User: Here are a target and a starting minibinder.

Target, the AHSA1/START domain protein YndB from Nitrosomonadales: MSALAPEKPNEIIITRTVKAPIQRVWQMFTQPEHIQHWWGPNGFTNTIFEMDVRVGGLWRYIMHAPANTDGSPGTNYNNWIRYTTLTEPTFMAYEHGGDDPDHAEFNATLTLQDLGDQTQVTLRIILESAAQRKALAEFGAIEGGEQTLARLDAYLTATGNPTEKLLHF

Binder: NDAAANESFNRGMQKYEDRKAELEAKANSAAAGEMTDEERQLLAILRSFSPASLAFFLVDPEEARRRRRQ

Computed backbone of the complex, before any changes:
Amino acid sequence: MSALAPEKPNEIIITRTVKAPIQRVWQMFTQPEHIQHWWGPNGFTNTIFEMDVRVGGLWRYIMHAPANTDGSPGTNYNNWIRYTTLTEPTFMAYEHGGDDPDHAEFNATLTLQDLGDQTQVTLRIILESAAQRKALAEFGAIEGGEQTLARLDAYLTATGNPTEKLLHF
Amino acid sequence: NDAAANESFNRGMQKYEDRKAELEAKANSAAAGEMTDEERQLLAILRSFSPASLAFFLVDPEEARRRRRQ
Repeated sequence: MSALAPEKPNEIIITRTVKAPIQRVWQMFTQPEHIQHWWGPNGFTNTIFEMDVRVGGLWRYIMHAPANTDGSPGTNYNNWIRYTTLTEPTFMAYEHGGDDPDHAEFNATLTLQDLGDQTQVTLRIILESAAQRKALAEFGAIEGGEQTLARLDAYLTATGNPTEKLLHF
Repeated sequence: NDAAANESFNRGMQKYEDRKAELEAKANSAAAGEMTDEERQLLAILRSFSPASLAFFLVDPEEARRRRRQ
């Protein structure tokens, strides 16, 4: 049976094949000098306070929303991620939360499949219920995740060029 | 471009906040008895996420789909 299994009712799954080898893609997810530039929907930038990529380690950062049309700064959003499983270069699991350091809001996994000069990236968001999944999807969560992985792909392309520049910054 | 990204994110967040405010107002009014089970469940869900976690996800889904088709 090779057909795709239905997505579990409480999960959002975003998949993209990117044109880079698996170790480079792993670096994009685990090195602050890289992930700060592409993590988040279109227009977001990041400030990273700590990023300790070990089981039990903490990635604590601010996501900066895109600047308003009048040039004023967009809203800042505190975020943290705590790594719960790491199997370099293929898999990580983590908790994701916001302003409350004692309350994870959801769990996620990242899976990288080695396709040679390409990598299949699968981001899986694990929610408490199908109702949570439905609500987040209605507010654009699937599209936001797709933007994030498209920005990863664009970043990989830009950093492979001689002039190396960021498509969204 | 920054303007388009700002509009998509702000519309997505605004839709979330407007829906939450609408349900909060209904829950705190004489119309509370008219709330469906689905509306009560949705309000509980919207109360459970912080804006920080939502920033990772929220965009205007209609605008995002239109851009992909172009």

Where do they meet?

Advisor: Binder helix 3 lies against a largely hydrophobic patch including target W39, F44, M63 and F106. Helix 1 reaches the target's P66 loop, and helix 4 faces its acidic E143 and E146. Nothing here is synthesized or tested; structures and outcomes are all predictions.

User: Could F57->H, P61->D and A64->N boost binding?

Advisor: No, predicted binding falls. H57 keeps the old packing, but N64 loses contact with target E143, and D61 brings negative charge near E143 and E146. Repulsion may contribute.

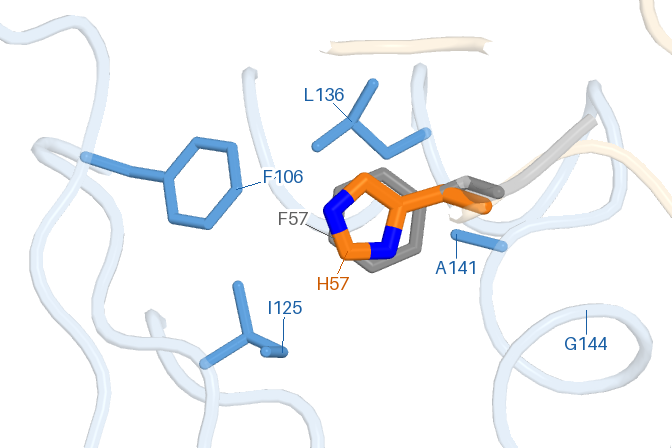
F57->H beside target F106, I125 and A141, with the old side chain gray, the new one orange and target residues blue. Throughout, dashed lines are the polar contacts of just the one model drawn; the discussion ignores those that don't recur across predictions.

User: What consequence do A5->L, A52->V and S53->T have?

Advisor: Predicted binding becomes stronger, making this candidate the incumbent. In helix 3, V52 trades target Y77 for G97 and E105, while T53 trades E105 for L136. L5 only grazes the target. Added nonpolar packing may help, though no mutation earns sole credit.

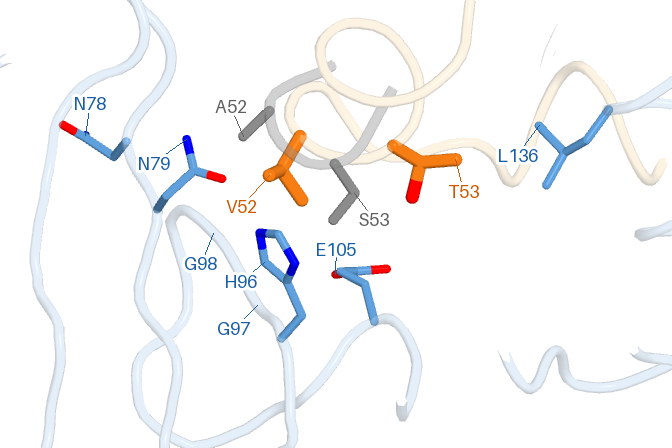
A52->V and S53->T near target G97, G98, E105 and L136.

User: What's the verdict on N6->Q, F9->Q and M13->R?

Advisor: Unfavorable: much weaker predicted binding. In helix 1, F9 rests against target F44, A65, P66 and Y77, whereas Q9 merely brushes the surface. Losing the ring probably outweighs R13's new hydrogen bond to target N68.

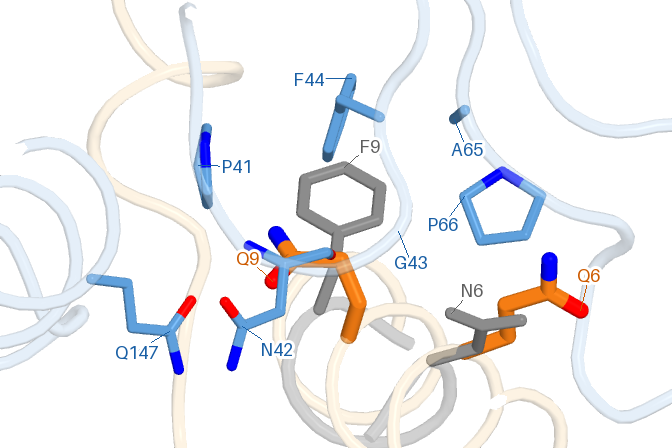
F9->Q and N6->Q near target F44, A65 and P66.

User: Say we introduce P61->R. Gain, loss or no real change?

Advisor: No real change is predicted, so P61 stays. Arginine keeps the contacts with target G140 and E143 and adds a salt bridge to E143, without evident benefit.

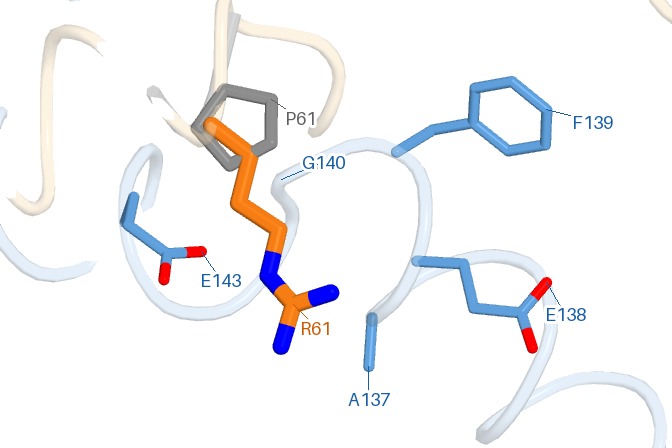
P61->R beside target G140 and E143.

User: Do F9->E, S50->K and F56->L strengthen the hold?

Advisor: No, modelled binding gets far weaker. E9 has no lasting contact, K50 loses serine's hydrogen bond to target E105, and the smaller L56 gives up target W39 and H96 while gaining F106. Any of these could matter.

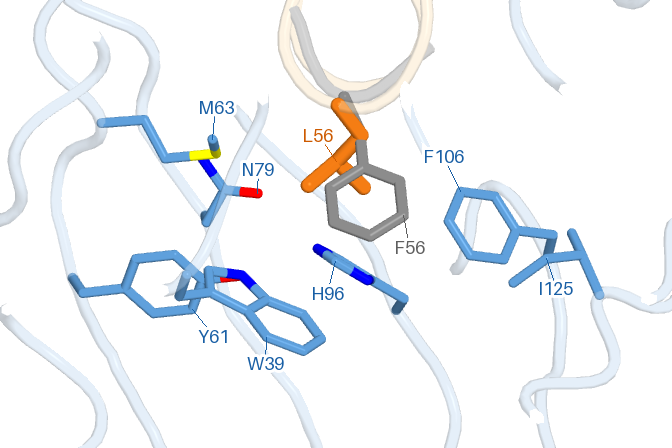
F56->L among target W39, M63, H96 and F106.

User: Do N6->D, E7->L and F57->M favor binding or disfavor it?

Advisor: Neither, the predictions suggest, so the incumbent stays. D6 moves from target P66 to a hydrogen bond with N42, while L7 loses one with T69. Flexible M57 preserves phenylalanine's hydrophobic contacts.

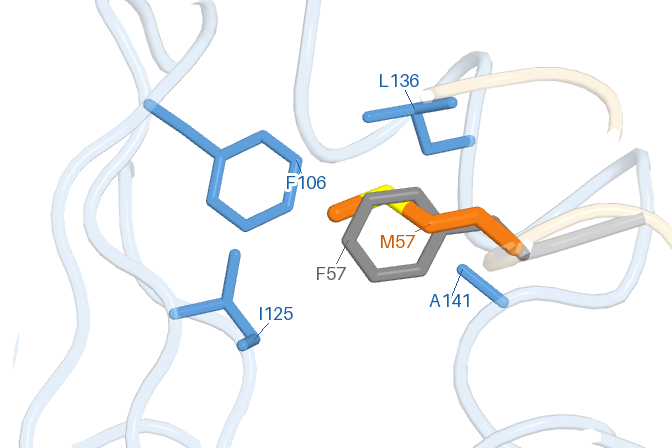
F57->M among target F106, I125, L136 and A141.

User: Could R67->Q boost binding?

Advisor: Yes, predicted binding improves, and the mutation is kept. R67, in helix 4, has no stable partner, whereas glutamine hydrogen-bonds to target N42. Its shorter, neutral amide seems better suited to that loop.

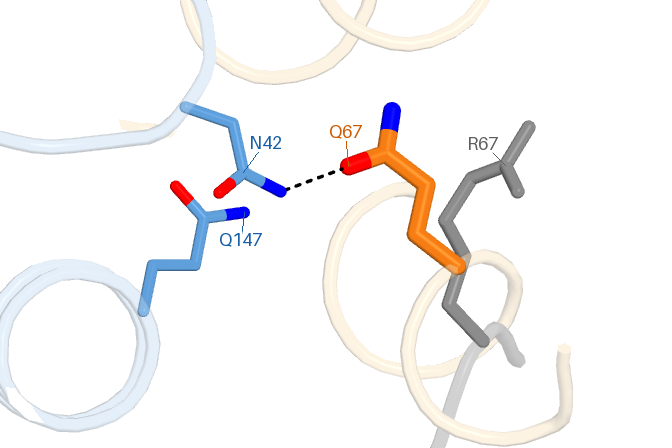
R67->Q near target N42 and Q147.

User: What follows from V52->A, A55->T and F57->L?

Advisor: Predicted binding becomes weaker. A52 loses target G97 and E105, though its backbone bonds to N79. L57 loses target L136, and T55 adds M63. Reduced packing at 52 and 57 may be responsible.

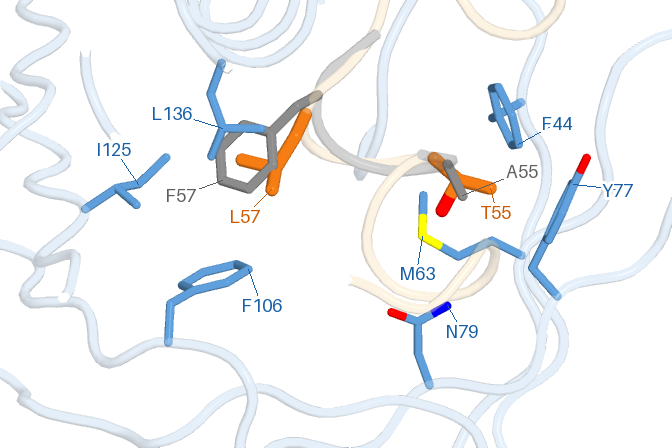
F57->L and A55->T near target F44, M63, F106 and L136.

User: What's the verdict on G12->V, V52->S and F57->M?

Advisor: Favorable: stronger predicted binding, and a new incumbent. V12 reaches target F139, which glycine does not. S52 hydrogen-bonds to target D99 and the N78 backbone, and through its own backbone to N79, suggesting that a small hydroxyl suits this polar spot. M57 retains target F106 and L136 but loses I125 and A141. The individual contributions remain unresolved.

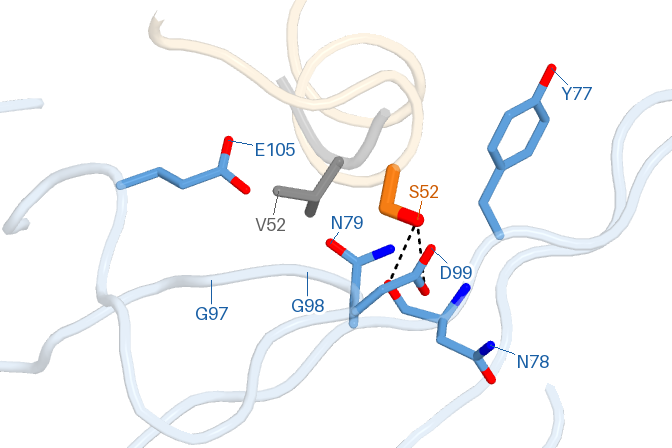
V52->S near target N78, N79 and D99.

User: Say we introduce A3->K, L5->E and L54->V. Gain, loss or no real change?

Advisor: A large predicted loss. E5 drops leucine's contact with target P66, and binder N6 loses its hydrogen bond to target N68. Positions 3 and 54 go from marginal contact to none. These changes hardly explain so big a fall.

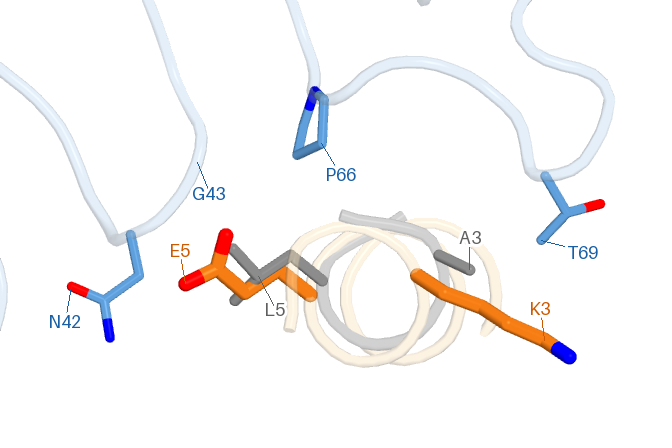
L5->E and A3->K near target N42, P66 and T69.

User: Do T53->L, L54->I and A55->L strengthen the hold?

Advisor: No, predicted binding gets much weaker. L53 exchanges a hydrogen bond with target E105 for packing against F106 and L136. L55 touches more of the target, and I54 nothing. Binder S50 and S52 each lose a backbone hydrogen bond, so the extra bulk may unseat helix 3.

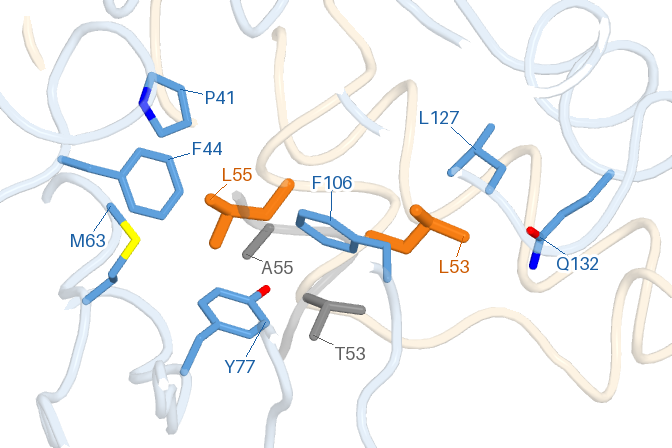
T53->L and A55->L near target F44, M63, Y77 and F106.

User: Do N6->V, L42->M and L54->F favor binding or disfavor it?

Advisor: They strongly disfavor it in the predictions. In this incumbent, N6 hydrogen-bonds to target N68 and the backbone of P66 and A67, which valine's side chain cannot do. That loss plausibly outweighs the closer packing of M42 on target A135 and F54 on L136.

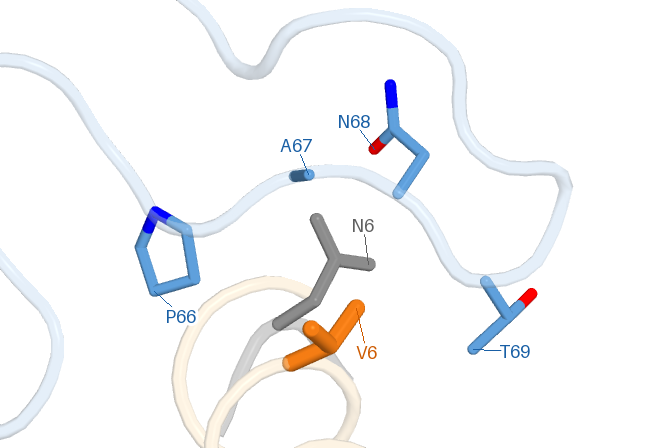
N6->V beside target P66, A67, N68 and T69.

User: Could V59->P boost binding?

Advisor: No, predicted binding drops sharply. From the loop after helix 3, valine touches target P41, G140, E143, G144 and Q147; proline keeps only G144 and Q147. Its rigid ring may also shift the binder, since V12 and Q67 lose their target contacts.

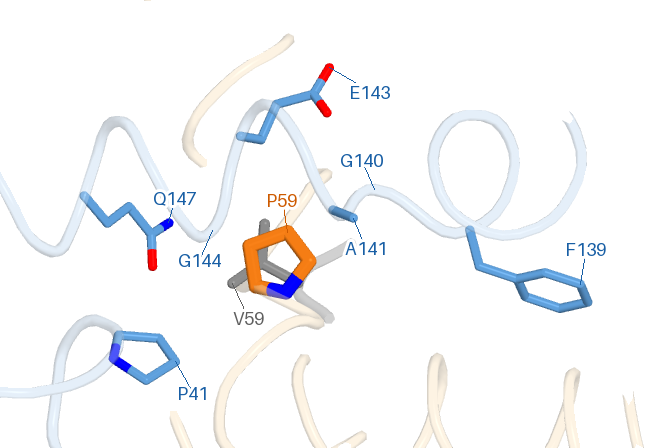
V59->P near target P41, G140, E143, G144 and Q147.

User: What consequence do N6->V, S50->K and F56->M have?

Advisor: Predicted binding becomes far weaker. V6 again forfeits the loop hydrogen bonds. K50 loses those to target E105, despite its complementary charge. M56 keeps target W39, M63 and H96 but loses G40 and F106. The blame cannot be divided.

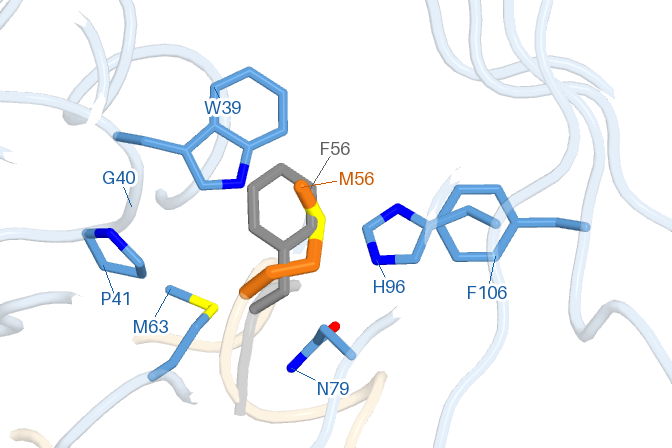
F56->M among target W39, G40, M63, H96 and F106.

User: What's the verdict on L58->I?

Advisor: Indifferent: no real predicted change, so L58 stays. Isoleucine loses target A141 but still packs against F139, suggesting that either hydrophobic shape serves this loop position.

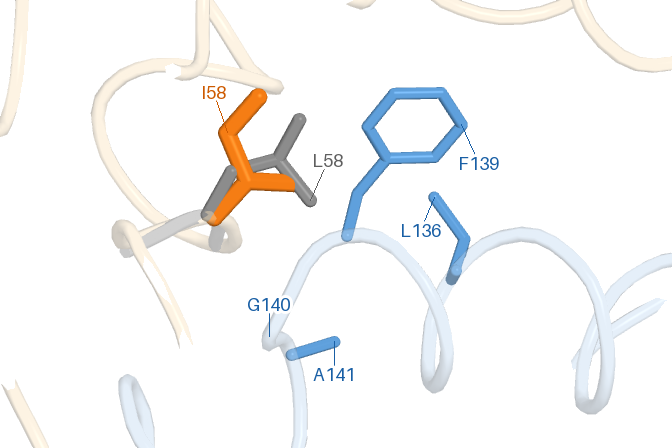
L58->I beside target F139 and A141.

User: Say we introduce S50->D. Gain, loss or no real change?

Advisor: A large predicted loss. Aspartate keeps the backbone hydrogen bond to target E105 and adds a bond to the D99 backbone, but replaces serine's bonding hydroxyl with negative charge near both acids. Binder T53 also loses its bond to E105. Since candidates with lysine here also fare badly, hydrogen-bond geometry probably matters alongside charge.

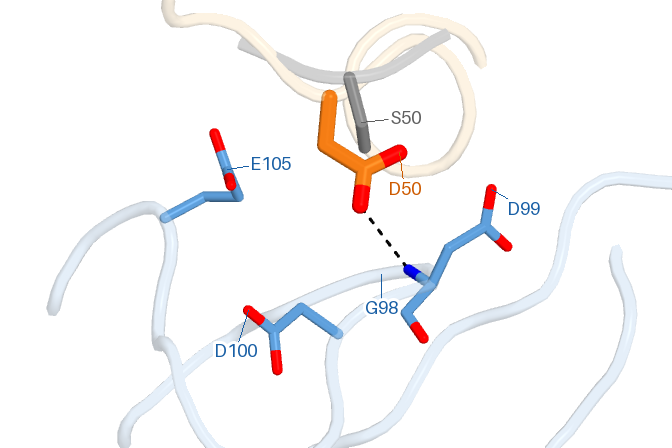
S50->D near target D99 and E105.

User: Which design comes out best?

Advisor: The one carrying A5->L, G12->V, A52->S, S53->T, F57->M and R67->Q. Its predicted binding is far better than the start's, and its interface is modelled with confidence.

Final binder: NDAALNESFNRVMQKYEDRKAELEAKANSAAAGEMTDEERQLLAILRSFSPSTLAFMLVDPEEARRQRRQ

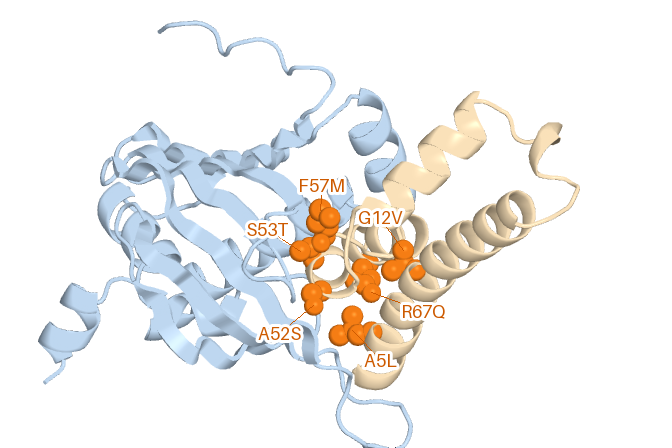
The final complex, with the target pale blue, the binder pale orange and side chains that differ from the start as orange spheres.

User: What does this target want from a binder?

Advisor: The predictions favor hydrophobic anchors surrounded by compact polar groups. The anchors are binder F9 against target F44 and Y77, F56 against W39, M63 and H96, and V59 against P41 and G144. Phenylalanine or methionine serves at 57, and leucine or isoleucine at 58, which joins V12 at target F139.

Among the polar groups, binder S50 and T53 engage target E105, S52 engages D99, and N6 and Q67 bond to the loops around P66 and N42. Binder R65 and R68 pair with target E143 and E146.

The clearest things to avoid are aspartate at 50 and proline at 59. Mutations tried only in combination also caution against polar residues at 9, valine at 6, lysine at 50, bulk at 53 and 55, losing the ring at 56, and an acid at 61.